# Designing a minibinder against YjbR

The target is the YjbR protein: MVTAEDVREIATSLPRTVERLVRDRVKFNVGRIVYATLSRDERTMGCGFPKEERDAVIDAEPGKFAMPGVGDQRYHWIHVDLAAIDKDELRELVTDAWRMCTPKTVVREYDARPASPSR

The starting binder is: DDLEEEFKEVMDEIWLGFMRVLEENKSKFSKKDLAEMFKREDRAQDKVLDVSVKVNKDDDLSEAEVRRIMEKAMEKLREATKEILEEGLSRN

In silico complex, binder last:
């Protein structure tokens, strides 16, 4: 079980991330791309995720993952139930979404650092 | 200046236009034809998304260059969507 504060902590630790509040929803951007969002009730995270793998992870773990709303299904996007995952899973999801939209040099520098993501 | 939102609105407009044509002509399409048309349109939309990610990762592009690249990608999407619809209609 993780919270919206865990999402915020992980996302804001990633280079180039900018936190924005848009129509009462928290969003995390790199440049022009939103790679993660929190629902208004903060129980669901939306994040970048390859459409090619999305159906498989939802089928395998429907308690953790869901399709985004109909208008967003055309995009590389998935919904995650924060109550159903742990912090290691959350970090992997958020960091992978960030990698998808972040310049290679920035990702390479980040991955080369002696990062300590957990307490 | 919210270029990403502007481009998302254009992609949504193209998608809704595609859906409208399918609905208006649904009696002309088999279930197999509809599935194939949806798959082709989804792929065409994906090409624009790939371009969007690529330009976001390129620190060397100016805002004007990003706009020009994205506008060309949208033009190609409009052409692809038109082709998908025309081919679907002509087969039936």
């Amino acid at each position: 079980m993780v919270t919206a504060e865990d999402v915020r902590e992980i996302a804001t630790s990633l280079p180039r991330t900018v936190e924005r509040l848009v129509r009462d929803r928290v969003k995390f951007n790199v440049g022009r791309i939103v790679y993660a969002t929190l629902s208004r009730d903060e129980r669901t995270m939306g994040c970048g995720f390859p459409k090619e793998e999305r159906d498989a992870v939802i089928d395998a773990e429907p308690g953790k993952f869901a399709m985004p709303g109909v208008g967003d299904q055309r995009y590389h996007w998935i919904h995650v139930d924060l109550a159903a995952i742990d912090k290691d899973e959350l970090r992997e999801l958020v960091t992978d979404a960030w990698r998808m939209c972040t310049p290679k040099t920035v990702v390479r520098e980040y991955d080369a650092r002696p990062a300590s993501p957990s307490r | 200046d919210d270029l990403e939102e502007e481009f998302k609105e254009v992609m949504d407009e193209i998608w809704l236009g595609f859906m409208r044509v399918l609905e208006e002509n649904k009696s002309k399409f088999s279930k197999k034809d509809l599935a194939e048309m949806f798959k082709r349109e989804d792929r065409a939309q994906d090409k624009v998304l790939d371009v969007s990610v690529k330009v976001n990762k390129d620190d060397d592009l100016s805002e004007a260059e990003v706009r020009r690249i994205m506008e060309k990608a949208m033009e190609k999407l409009r052409e692809a969507t038109k082709e998908i619809l025309e081919e679907g209609l002509s087969r039936n």

Every structure and every shift in binding described here comes from computation, not experiment.

## 1. p.Gln45Asp and p.Asn56Met

What do p.Gln45Asp and p.Asn56Met do in helix 2? The modelled interface deteriorates sharply. In the parent, the best design so far, Gln45 only grazes target Arg74, but Asn56 hydrogen-bonds to the target backbone at Val30, Arg32 and Cys101. Methionine cannot replace those bonds, which may explain why no reliable pose emerges. The parent stays.

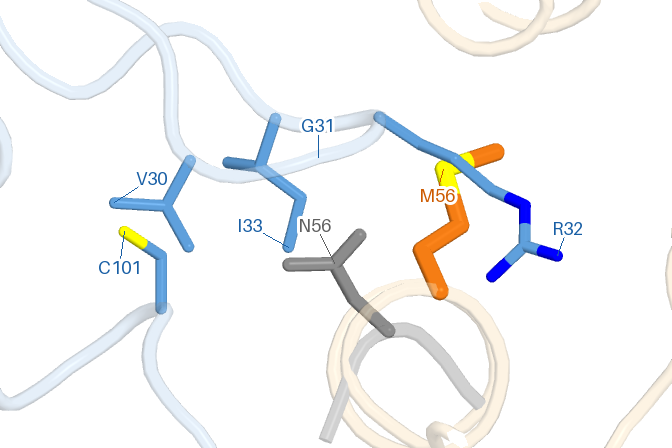
The p.Asn56Met edit, old side chain gray and new orange, with target Val30, Arg32 and Cys101 in blue. Only one of the repeated predictions is pictured each time, with dashes for its possible hydrogen bonds; the text follows the consensus of the predictions, so the two can differ.

## 2. p.Leu3Met and p.Asp59Gln

How do the loop edits p.Leu3Met and p.Asp59Gln fare? Predicted affinity is far lower, and both are dropped. Leu3 only brushes target Arg32, whereas Asp59 forms a salt bridge with target Arg16. Losing that charge is a plausible cause, though the new pose is uncertain and neither edit is tested alone.

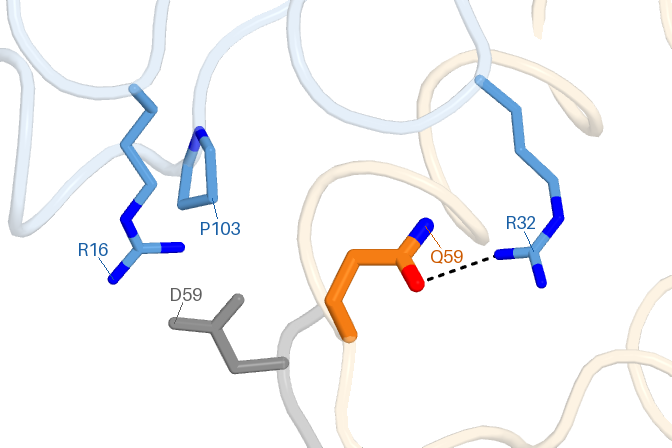
The p.Asp59Gln edit with target Arg16, Arg32 and Pro103.

## 3. p.Val53Ile

Does p.Val53Ile in helix 2 matter? Predicted affinity hardly moves, so valine stays. Valine scarcely reaches target Ile33 and Met100; the slightly larger isoleucine rests against Ile33, without evident benefit.

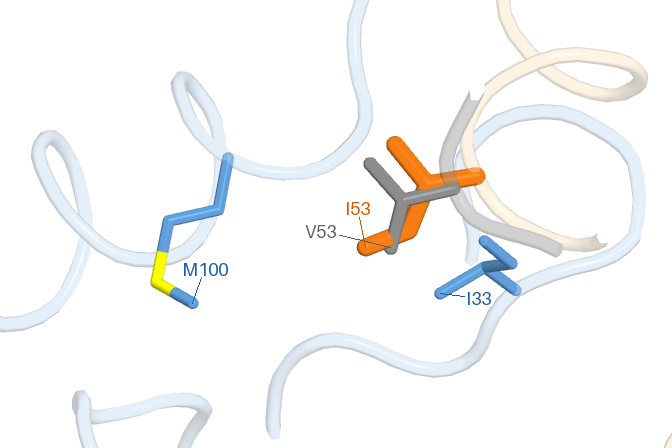
The p.Val53Ile edit with target Ile33 and Met100.

## 4. p.Lys8Tyr and p.Asp12Met

What if helix 1 takes p.Lys8Tyr and p.Asp12Met? A weaker binder is expected, and the parent stands. Lys8 lies against target Tyr75, while Asp12 hydrogen-bonds to that tyrosine and pairs with target Arg74. Methionine offers neither polar interaction, but either edit could be responsible, and the design cannot be placed reliably.

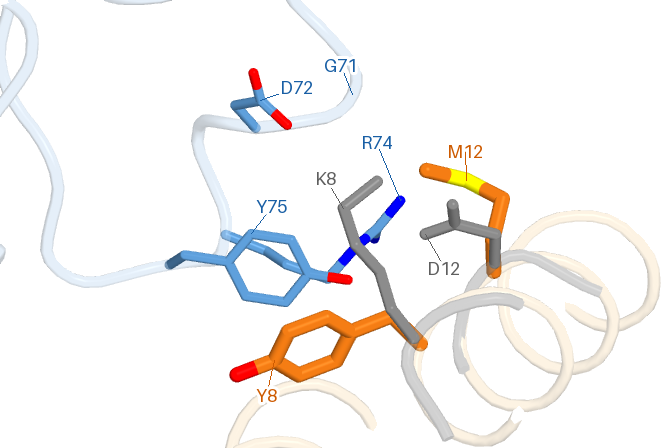
The p.Lys8Tyr and p.Asp12Met edits with target Asp72, Arg74 and Tyr75.

## 5. p.Lys8Ala

What does p.Lys8Ala do alone? It is predicted to destabilize the complex and is discarded. Alanine hardly reaches target Tyr75, suggesting that lysine's long hydrocarbon stem provides useful packing against the ring.

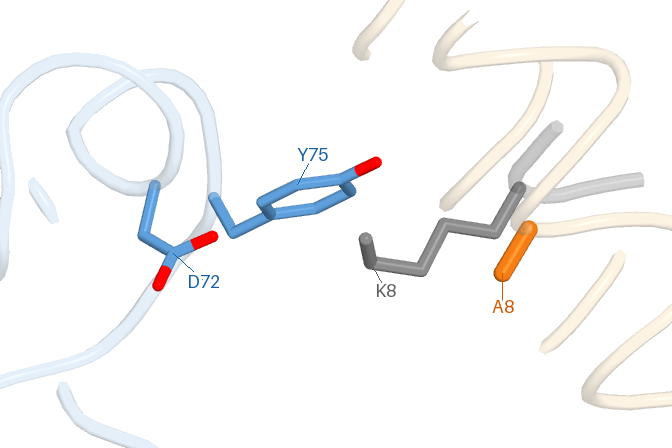
The p.Lys8Ala edit with target Asp72 and Tyr75.

## 6. p.Lys8Ala and p.Trp15Phe

And if p.Trp15Phe joins p.Lys8Ala in helix 1? Predicted affinity is lower than the parent's, so neither is kept. Phe15 leans on target Arg74 as tryptophan does, while Ala8 again pulls back from target Tyr75, which could account for the decline.

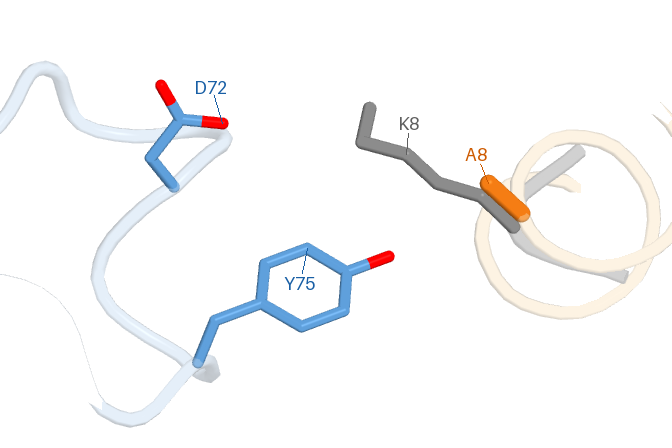
The p.Lys8Ala edit beside target Asp72 and Tyr75.

## 7. p.Val55Asp and p.Asn56Asp

How does helix 2 respond to p.Val55Asp and p.Asn56Asp? By the model, the design is far less likely to bind, and it is set aside. The parent's Val55 backbone hydrogen-bonds to target Arg32, and Asn56 bonds to the target backbone. No convincing pose remains, perhaps because aspartate lacks asparagine's hydrogen-bond donor, or because adjacent charges are costly to bury.

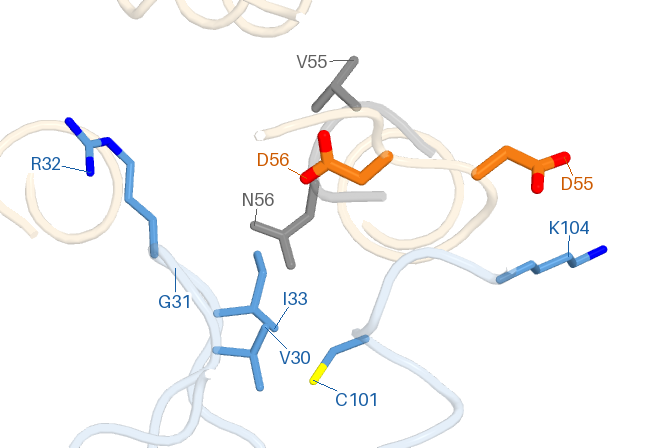
The p.Val55Asp and p.Asn56Asp edits with target Val30, Arg32, Ile33 and Cys101.

## 8. p.Trp15Tyr

What comes of p.Trp15Tyr in helix 1? The modelled interface improves, and this design becomes the parent. Both rings lie against target Arg74, a favorable pairing of aromatic and cation, while binder Asp42 loses its salt bridge to target Lys51. These contacts do not explain the gain.

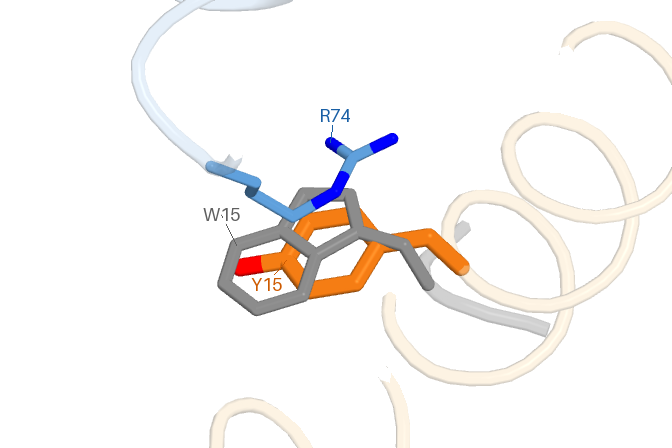
The p.Trp15Tyr edit with target Arg74.

## 9. p.Lys57Tyr

What about p.Lys57Tyr in helix 2? A much weaker binder is expected, so lysine stays. Lysine fits against target Cys101, Thr102 and Pro103, whereas tyrosine yields no dependable pose. A rigid ring may be too bulky here.

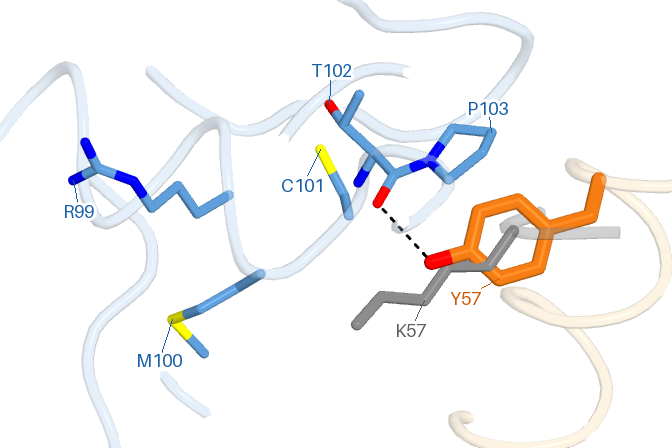
The p.Lys57Tyr edit with target Cys101, Thr102 and Pro103.

## 10. p.Asp46Ser

Where does p.Asp46Ser in helix 2 lead? Predicted affinity is lower, and the edit is dropped. A salt bridge to target Lys51 becomes a hydrogen bond, and new packing between binder Gln45 and target Arg74 apparently fails to compensate.

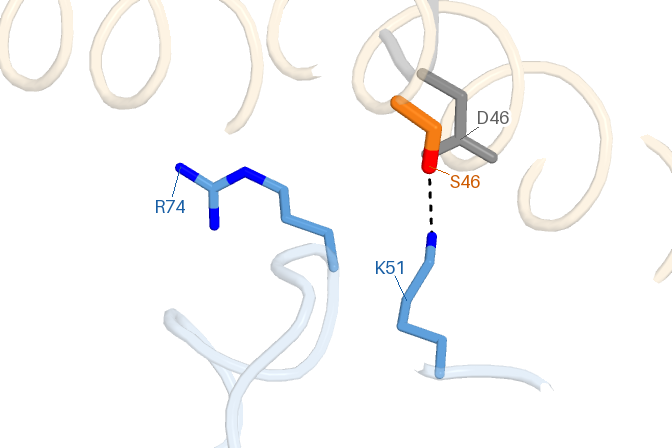
The p.Asp46Ser edit with target Lys51 and Arg74.

## 11. p.Leu49Phe and p.Asn56Ile

What follows from p.Leu49Phe and p.Asn56Ile in helix 2? The pair is predicted to destabilize the complex greatly and is rejected. In the parent, Leu49 sits against target Tyr75; the new pose is unresolved. Isoleucine cannot make Asn56's hydrogen bonds to the target backbone, though crowding by phenylalanine may also contribute.

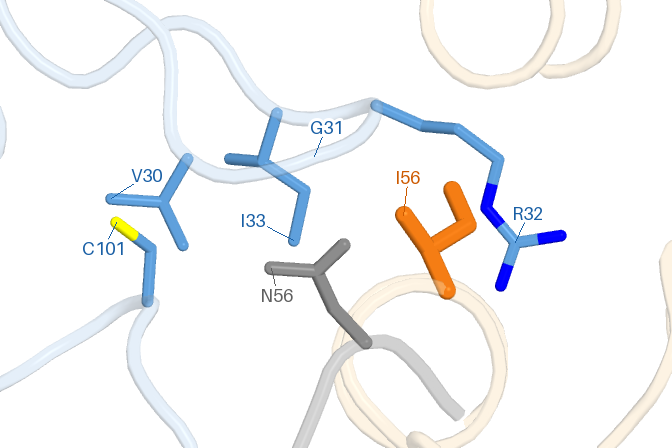
The p.Asn56Ile edit with target Val30, Arg32, Ile33 and Cys101.

## 12. p.Lys8Ala and p.Ser52Ala

How does p.Lys8Ala combine with p.Ser52Ala in helix 2? The modelled interface deteriorates, so the parent remains. Position 52 skims target Ile33 either way. Binder Ala8 and Met11 both lose packing against target Tyr75, which probably outweighs the restored bridge from binder Asp42 to target Lys51.

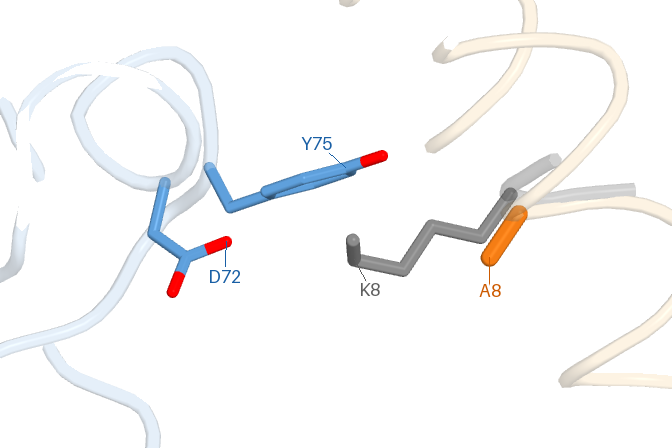
The p.Lys8Ala edit near target Asp72 and Tyr75.

## 13. p.Glu4Gln and p.Asp46Asn

What happens with p.Glu4Gln in the N-terminal loop and p.Asp46Asn in helix 2? Predicted affinity is about the same, and neither is retained. Gln4 keeps its contacts with target Arg32 and Ile33 and adds a hydrogen bond to the backbone of Val34. Asn46 trades the salt bridge with target Lys51 for a hydrogen bond, but binder Asp42 regains its own bridge. Gains and losses may cancel.

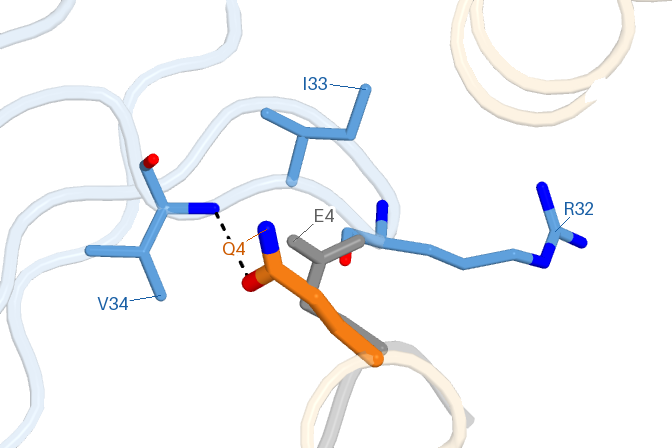
The p.Glu4Gln edit with target Arg32, Ile33 and Val34.

## 14. p.Glu5Met

How does p.Glu5Met fare in the N-terminal loop? Predicted affinity is far higher, making this the new parent. Glutamate only grazes target Lys27, whereas methionine settles against target Tyr75. This hydrophobic contact seems to reposition the loop: binder Asp2 now touches and hydrogen-bonds to target Trp77, despite approaching the like charge of target Asp72.

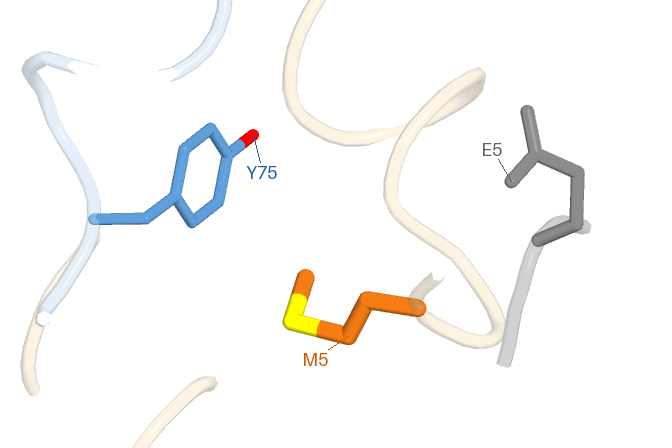
The p.Glu5Met edit with target Tyr75, the old binder overlaid on the new pose.

## 15. p.Glu4Asp

Does the neighboring edit p.Glu4Asp change anything? The modelled interface deteriorates greatly, so glutamate stays. In this parent, Glu4 forms salt bridges with target Arg20 and Lys27 and lies against Val34. Aspartate rests on target Arg32 instead, and binder Asp2 loses its hold on target Trp77. The shorter side chain may be unable to support the loop's arrangement.

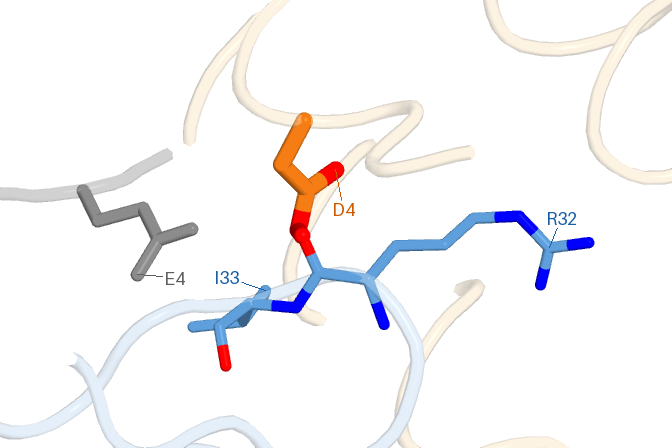
The p.Glu4Asp edit with target Arg32 and Ile33, the old binder overlaid on the new pose.

## 16. p.Gln45Phe and p.Val53Tyr

What do p.Gln45Phe and p.Val53Tyr do in helix 2? Together they are predicted to stabilize the complex, and both are carried forward. Phe45 exchanges a hydrogen bond to target Arg74 for packing against Arg74 and Tyr75. Tyr53 spans target Ile33, His76, Met100 and Cys101, a patch valine scarcely reaches. The binder's N-terminal loop also gains backbone hydrogen bonds, while its Lys8, Met11 and Lys57 lose some contacts. Broader packing probably helps, but neither ring can be credited alone.

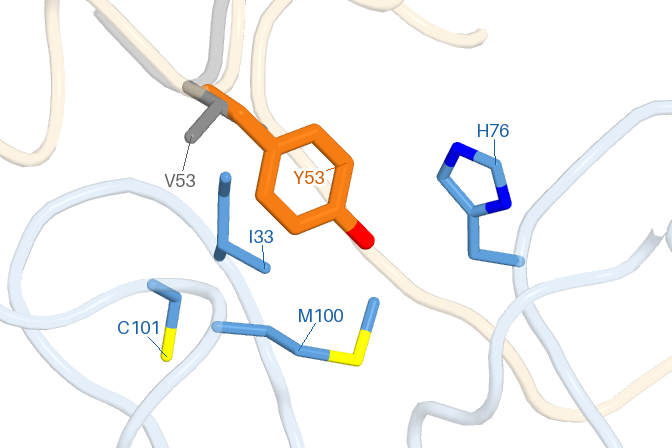
The p.Val53Tyr edit with target Ile33, His76, Met100 and Cys101.

## 17. p.Glu4Lys and p.Lys57Ala

What results from p.Glu4Lys in the loop and p.Lys57Ala in helix 2? By the model, binding is about as likely as before, and the parent is kept. Lys4 loses glutamate's salt bridges and nears the target's positive Arg23 and Lys27, yet preserves the packing and backbone hydrogen bond with Val34. Ala57 largely withdraws from target Met100, Cys101 and Thr102. Unless the edits offset each other, neither Glu4's charge nor Lys57's packing seems essential.

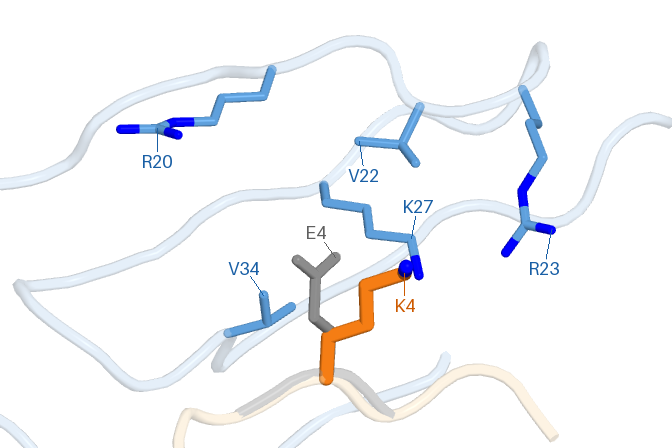
The p.Glu4Lys edit with target Arg20, Arg23, Lys27 and Val34.

## What the predictions favor

The best design carries p.Glu5Met, p.Trp15Tyr, p.Gln45Phe and p.Val53Tyr: DDLEMEFKEVMDEIYLGFMRVLEENKSKFSKKDLAEMFKREDRAFDKVLDVSYKVNKDDDLSEAEVRRIMEKAMEKLREATKEILEEGLSRN

Its interface is modelled with confidence, and its predicted affinity is far higher than the starting binder's.

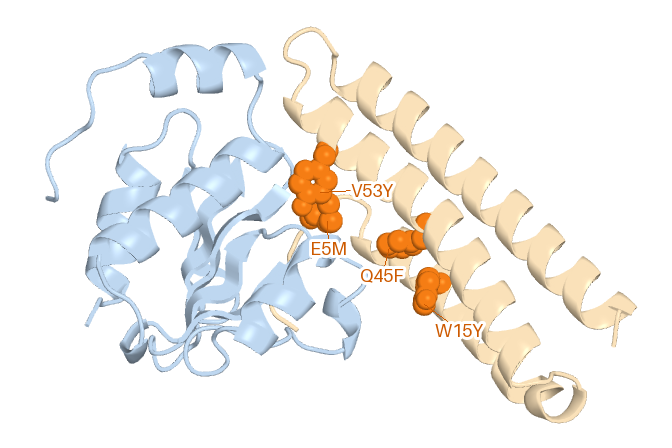
The final complex, with the target pale blue, the binder pale orange and the changed side chains as orange spheres.

The predictions favor a binder that surrounds target Arg74 and Tyr75: hydrophobic methionine at position 5, a long lysine at 8 and tyrosine at 15, supported by Asp12's polar bonds and Leu49's packing. Aromatic rings at 45 and 53 are favored as a pair, the latter covering the patch around target Ile33 and Met100.

They also favor keeping binder Asn56 against the target backbone, an acid within reach of target Lys51, and binder Asp59 opposite target Arg16, although the evidence for positions 12, 49, 56 and 59 comes only from paired edits. At binder position 4, length appears to matter more than charge. The model disfavors aspartate there, along with alanine at 8, serine at 46 and tyrosine at 57.